The target is Exosporium protein C from Paenibacillus, possibly a single domain of it.

Target sequence: MSQFLDARTSQNASYGNTISIPFPANTPAPIGQVGLNVTGAGGNIRVQFSGIAELAFPETPPFDSVIAFSVVRGAEVFPVAYALYSVSVNEANPNAVQVVTIEASDYNVPLPASNELVYTLYLFCTADATRIGIESFNAVAYSD

Starting minibinder sequence: SKEKYYMAPVVYDYYDEKKGRVKRAVFMAYPKEEDLKEVLKEFLKEVFKYKNLLKIEVFIFNQN

Predicted starting complex, target first:
Amino acid sequence: MSQFLDARTSQNASYGNTISIPFPANTPAPIGQVGLNVTGAGGNIRVQFSGIAELAFPETPPFDSVIAFSVVRGAEVFPVAYALYSVSVNEANPNAVQVVTIEASDYNVPLPASNELVYTLYLFCTADATRIGIESFNAVAYSD
Amino acid sequence: SKEKYYMAPVVYDYYDEKKGRVKRAVFMAYPKEEDLKEVLKEFLKEVFKYKNLLKIEVFIFNQN
Repeated sequence: MSQFLDARTSQNASYGNTISIPFPANTPAPIGQVGLNVTGAGGNIRVQFSGIAELAFPETPPFDSVIAFSVVRGAEVFPVAYALYSVSVNEANPNAVQVVTIEASDYNVPLPASNELVYTLYLFCTADATRIGIESFNAVAYSD
Repeated sequence: SKEKYYMAPVVYDYYDEKKGRVKRAVFMAYPKEEDLKEVLKEFLKEVFKYKNLLKIEVFIFNQN
């Protein structure tokens, strides 16, 4: 049976269309970060993530434009979770909005000396966009 | 002094023969300065598996 360790939320916006942050093409940004207290872990650690962002496209994006989410543990070079989406808006619907999510997990996580696991959510898009919210990143840690 | 830490998206275009169209993908890494060359070499190795590669663009941003 899993033991709950900690849950943390990094929230920039609770509702759509409540923020307006320019998000230029090919310019990645961290959009959320959480620190999980894993003190008292009795076994292997697992972490479940959920992240969401909402992008408006003020101009019709180039064909084959993509959006990517990355979840990075601490200072790791490669993401522990990654999602890639085609931009699905088209010329018939300018200023269209696209919601993107990541539902993923990390497992067999090394126990940090500090008893804190830090995760960062990064967003990337190859087309000019605007981050308009909803926008949040959540993580929950369990041990065996 | 501060540790140098990067965001390194690598965007590439390839021709998808099954779909009959150009497709775009991205690989994301977050290297420190000491890892940057090795990460780029590893990525280029993966991308060159695509015999129909048309274009590659590498972007590098400081997080600090």

All structures and binding outcomes here are computed predictions rather than measurements.

Q: What does A25->N/F61->H do to the starting binder?

A: Predicted binding is stronger. In the binder's third strand, F61 lay against the target's N26, T27 and P28. Histidine keeps a ring against T27 and P28 and adds a hydrogen bond to the N26 backbone, which phenylalanine's side chain cannot make. Binder position 25 only grazes target L84 either way. The new bond is a plausible cause, though the swaps came together. This variant becomes the parent, the design on which further swaps are made.

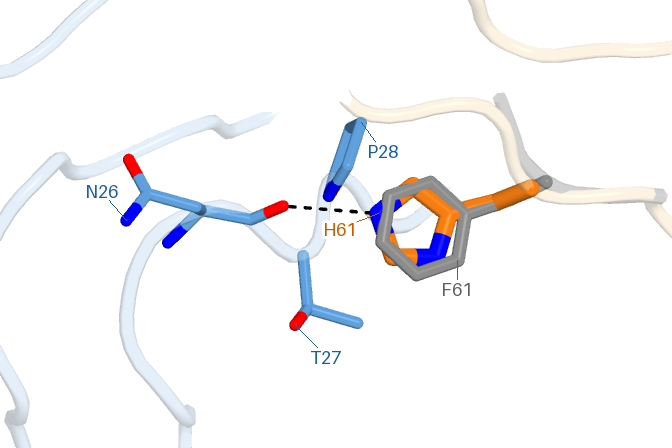
F61->H beside target N26, T27 and P28, with the old side chain gray, the new one orange and target residues blue. Here and below, any dashes link polar atoms that lie close in one sampled model; the text goes by what most predictions agree on, which may be fewer bonds.

Q: How does the binder respond to M7->L/F43->K/F59->T?

A: Predicted binding is much weaker, and the binder cannot be placed reliably. In the parent, first-strand M7 rests on target P28 and Y122, helix residue F43 on target F78, and third-strand F59 on target N26. Trading aromatic rings for charged or small polar side chains probably removes useful nonpolar surface, but no single swap can be blamed. The parent stays.

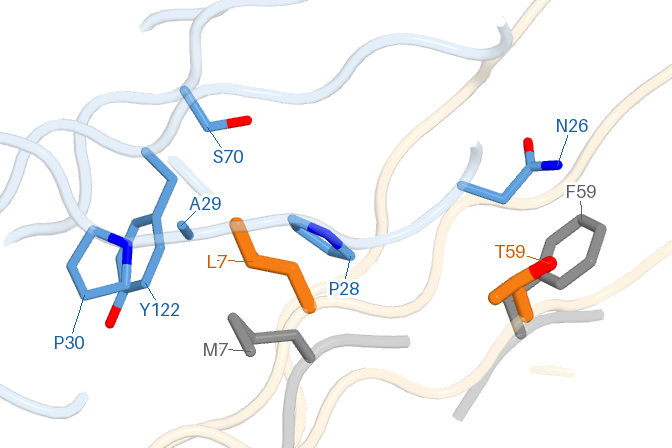
M7->L and F59->T laid onto the parent's pose, near target N26, P28, S70 and Y122.

Q: What comes of Y5->D/P9->V?

A: The variant is predicted to bind more strongly. Binder loop residue 5 gives up its contact with target A75, while neighboring K4 settles against target V72 and A75 and hydrogen-bonds to the G74 backbone. Valine at binder position 9 touches target P28 and F124, as proline did, and generally suits a strand better. Either effect could contribute. Both swaps carry forward.

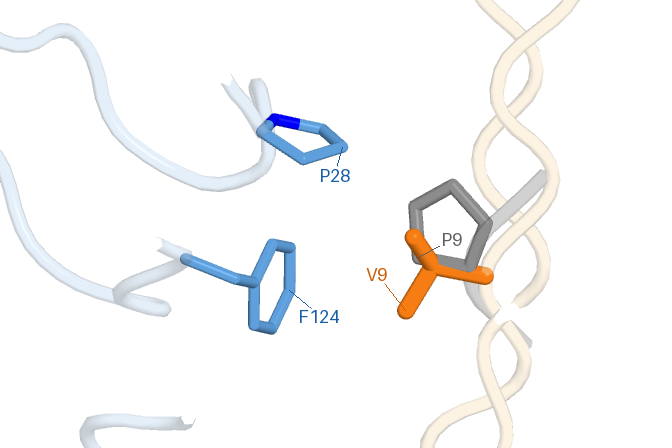
P9->V with target P28 and F124.

Q: What happens with D5->Y/V9->P/H61->F?

A: Predicted binding weakens. These reversals leave only N25 different from the start. Binder F61 lies against the target's N26 to P28 loop without histidine's hydrogen bond, P9 keeps valine's partners, and Y5 finds no lasting contact. Binder R24 also loses its bond to the target D64 backbone. The result supports the parent's residues as a group, and they are kept.

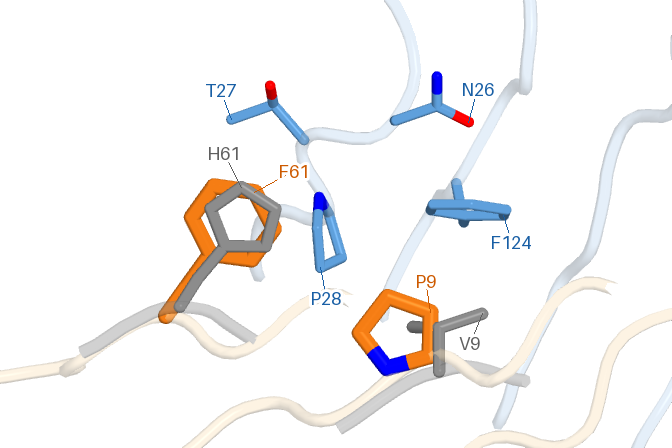
H61->F and V9->P with target N26, T27, P28 and F124.

Q: How does V26->A/Y30->L fare?

A: Binding is predicted to be far weaker, and the binder shifts on the target. Its second-strand V26 touched target L84 and F124 and made a backbone hydrogen bond to Y82, whereas alanine holds no lasting contact. Binder loop residue Y30 hydrogen-bonded to target S70, lay against V72 and Y122, and paired backbones with V77. Leucine, lacking both ring and hydroxyl, only touches V77. Both positions may help fix the pose, and neither swap is kept.

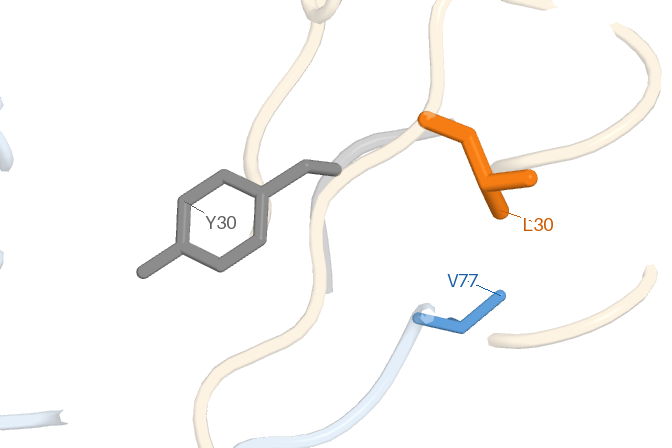
Y30->L with target V77, the old binder laid onto the new pose.

Q: What is the effect of M28->F/F43->L?

A: Predicted binding is about the same. In the binder's second strand, F28 keeps methionine's contacts with target A68, S70, Y82 and F124 and adds P79. On the helix, L43 still meets target F78, though binder V26 loses its bond to target Y82. Both sites seem to accept another sizable nonpolar side chain. The parent is unchanged.

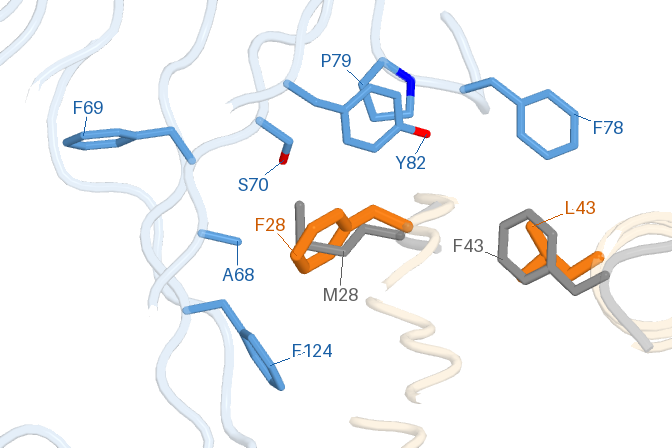
M28->F and F43->L with target A68, S70, F78, P79, Y82 and F124.

Q: Where does V26->M/Y30->F lead?

A: It leads to much weaker predicted binding, with no dependable pose. Phenylalanine keeps the ring of binder Y30 but lacks the hydroxyl for bonding to target S70. Methionine puts a longer, more flexible side chain where compact V26 met target L84 and F124. A lost bond, crowding or both could be responsible. The variant is dropped.

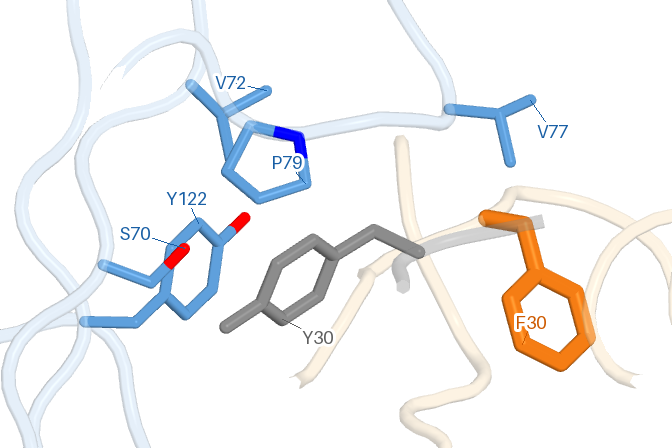
Y30->F with target S70, V72, V77, P79 and Y122.

Q: What does H61->N/Q63->L do?

A: Predicted binding becomes much weaker. Asparagine at binder position 61 touches only target P28, losing T27 and the bond to the N26 backbone, so polarity alone does not appear to replace histidine's ring. Near the binder's C-terminus, Q63 hydrogen-bonded to target Y122. Leucine cannot do so and finds no lasting partner. The parent stands.

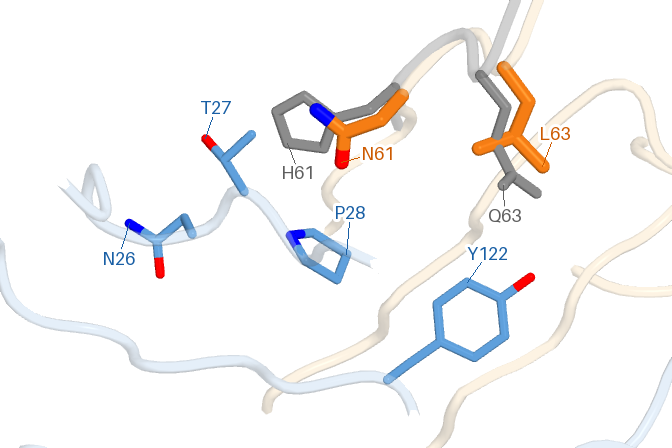
H61->N and Q63->L with target N26, T27, P28 and Y122.

Q: How does R24->L/Y30->G turn out?

A: Far weaker binding is predicted, and no reliable complex emerges. Second-strand R24 of the binder lay along target D64 and V66, with a salt bridge to D64 and a hydrogen bond to its backbone. Leucine's side chain can make neither. Glycine strips away the binder side chain that met target S70, V72 and Y122. Either loss could matter, and both swaps are discarded.

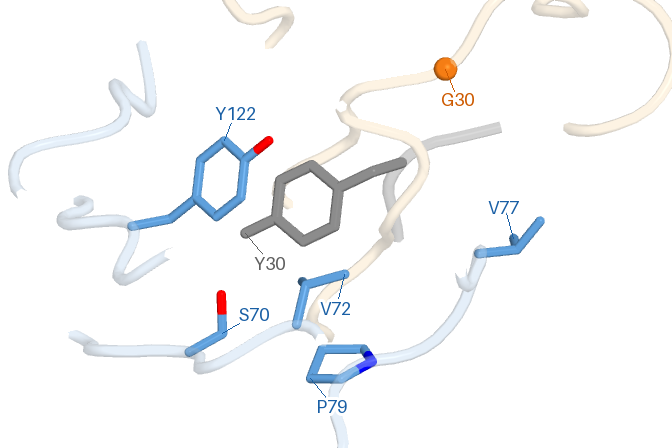
Y30->G laid onto the parent's pose, with target S70, V72, V77, P79 and Y122.

Q: What follows from V9->D/A29->G/Q63->F?

A: Predicted binding is much weaker, with the binder's placement uncertain. Aspartate brings a charge to where binder V9 met the nonpolar target residues P28 and F124. Glycine removes the methyl group of second-strand A29, which sat against target V77 and F78, and may loosen the strand. Phenylalanine cannot make the bond from binder Q63 to target Y122. These possible costs cannot be separated, and the parent remains.

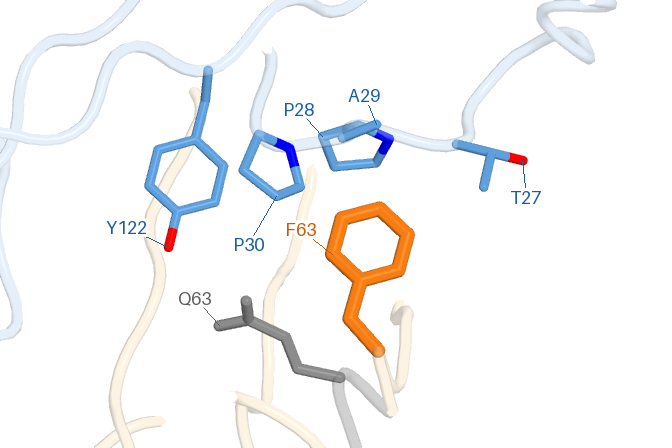
Q63->F laid onto the parent's pose, with target T27, P28 and Y122.

Q: What about R24->H/E42->W?

A: This variant is predicted to bind more weakly. Binder H24 still touches target D64 and V66 but, shorter and mostly uncharged, loses arginine's salt bridge and hydrogen bond. Binder K55 pairs with D64 instead. On the helix, W42 reaches target F78, which E42 did not, while F43 loses that contact. The new contacts apparently do not make up for the old, and neither swap is kept.

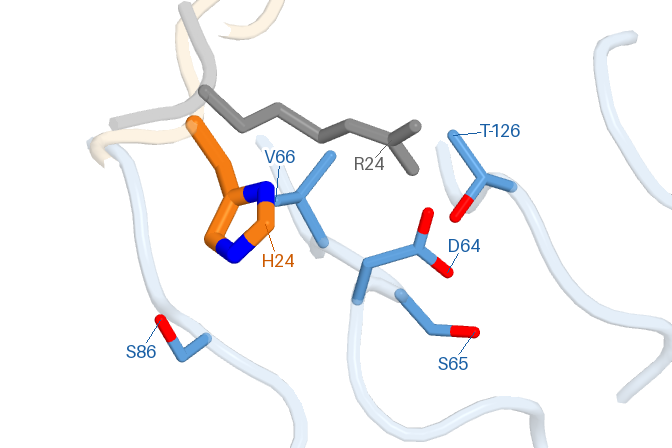
R24->H with target D64, S65, V66, S86 and T126.

Q: How does the binder take Y30->K/H61->F?

A: Predicted binding is far weaker. Binder K30 keeps the contacts with target V72 and Y122 and the backbone pairing with V77, but hydrogen-bonds to Y122 instead of S70. Binder F61 touches only target T27, and K4 lets go of the target. An earlier variant containing H61->F suffered less, which hints that lysine is a poor substitute for tyrosine here. The parent stays.

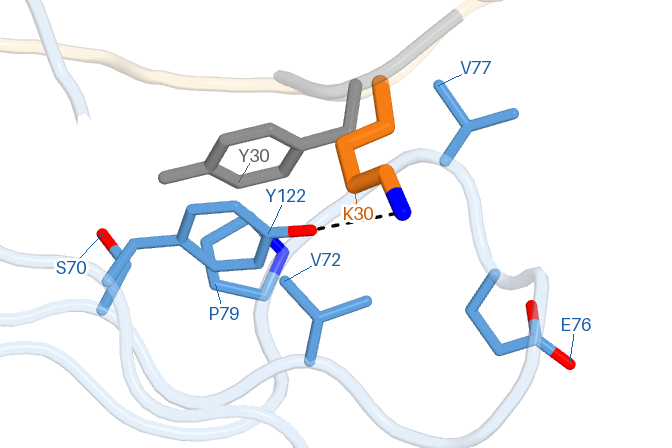
Y30->K with target S70, V72, V77, P79 and Y122.

Q: What results from F27->V/F48->Y/L53->P?

A: Stronger binding is predicted. None of the replaced binder residues had a lasting target contact. Second-strand V27 now just brushes target Y82, while helix Y48 and loop P53 stay off the interface. Elsewhere, binder Y30 gains target P79, E42 gains F78, and the backbone bond to target Y82 moves from binder V26 to M28. The contacts do not clearly explain the gain, which may come from the binder's own fold. This variant becomes the parent.

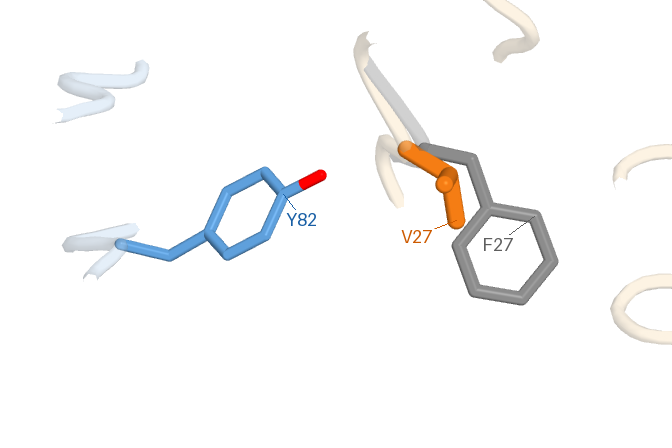
F27->V with target Y82.

Q: What does D35->Y/Q63->M bring?

A: It brings weaker predicted binding. Binder helix residue D35 grazed target V77, and tyrosine makes no lasting contact there. Binder M63 only skims target Y122, as Q63 does in this parent. Binder M28 loses its bond to target Y82, but V26 regains one, so the contacts offer no clear cause. Neither swap carries forward.

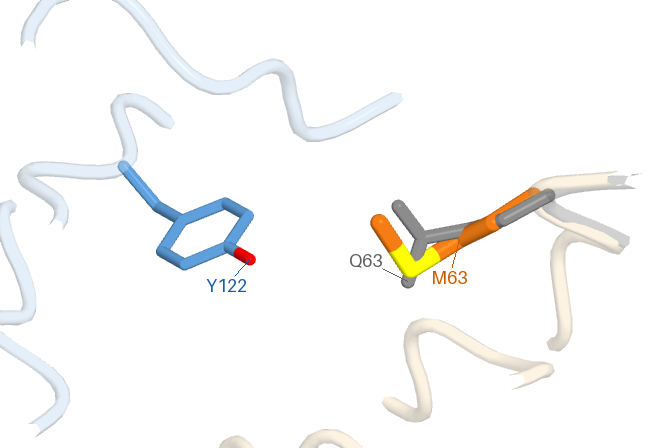
Q63->M with target Y122.

Q: What is the outcome of Y12->F/N62->L?

A: Predicted binding is essentially unchanged. These binder positions, in the first and third strands, have no lasting target contact before or after, which may be why they tolerate less polar side chains. Binder Q63 regains its hydrogen bond to target Y122, while R24 loses its bond to the target D64 backbone. The parent is retained.

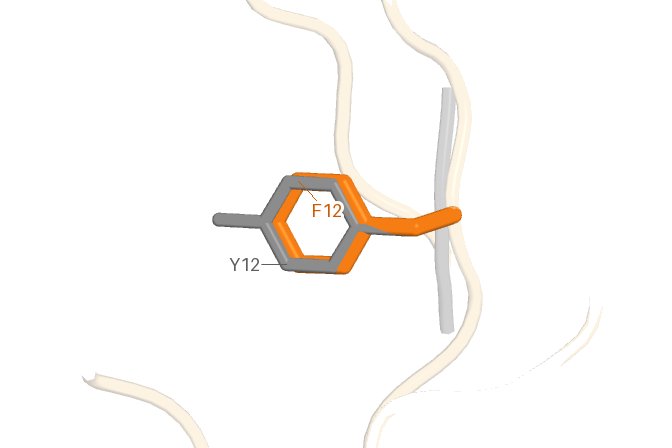
Y12->F, with no target residue close enough to be drawn.

Q: How does D35->Y/I56->V compare with the parent?

A: Its predicted binding is weaker. Binder Y35 now rests against target V77, and loop position 56 stays off the interface with either side chain. Binder F43 replaces E42 against target F78. The contacts do not explain the decline. Both variants containing D35->Y fare worse, which casts suspicion on that swap without isolating it. The parent stays.

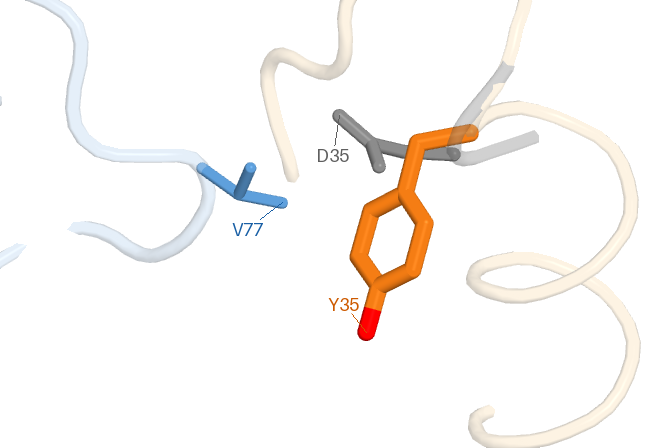
D35->Y with target V77.

Q: What happens with R24->K/Y30->V?

A: Predicted binding is much weaker, and the complex is too uncertain to read. Lysine keeps the positive charge of binder R24 but lacks the broad guanidinium group that engaged target D64. Valine has neither the hydroxyl of binder Y30 for target S70 nor its ring for V72, P79 and Y122. The blame cannot be divided, and the variant is dropped.

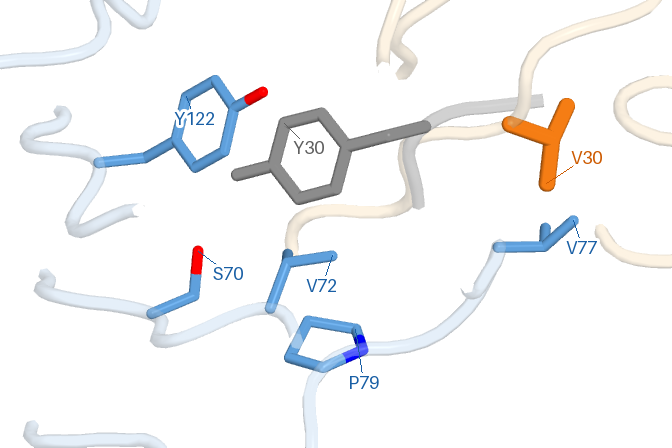
Y30->V laid onto the parent's pose, with target S70, V72, V77, P79 and Y122.

The best design overall carries Y5->D/P9->V/A25->N/F27->V/F48->Y/L53->P/F61->H. Its modelled interface is confident, and its predicted binding is much stronger than that of the start.

Final sequence: SKEKDYMAVVVYDYYDEKKGRVKRNVVMAYPKEEDLKEVLKEFLKEVYKYKNPLKIEVFIHNQN

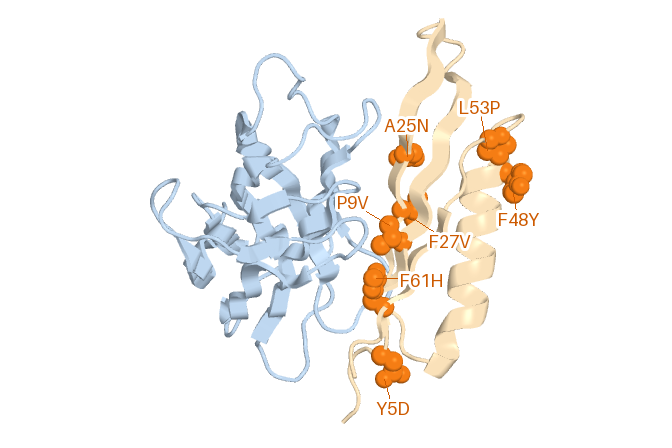
The whole final complex, with the target pale blue, the binder pale orange and the side chains that differ from the start as orange spheres.

For this target, the predictions favor a nonpolar strand face covering its P28, Y82 and F124. The binder supplies this with M7, V9, V11, compact V26, and methionine or phenylalanine at 28, while A29 and helix residue V39 cover target F78.

Around that patch, they favor specific polar partners. Binder Y30 offers a hydroxyl to target S70 and a ring to V72, P79 and Y122, and every variant replacing it has much weaker predicted binding. Binder R24 and K55 supply positive charge for target D64. Binder H61 combines a ring with a hydrogen bond to the target N26 backbone, and K4 bonds to the target G74 backbone.

The predictions argue against replacing binder Y30, R24, V26 or H61, and against charge at binder positions 9 and 43 or tyrosine at 35. Since no swap was tested alone, each of these cautions is an inference from combinations.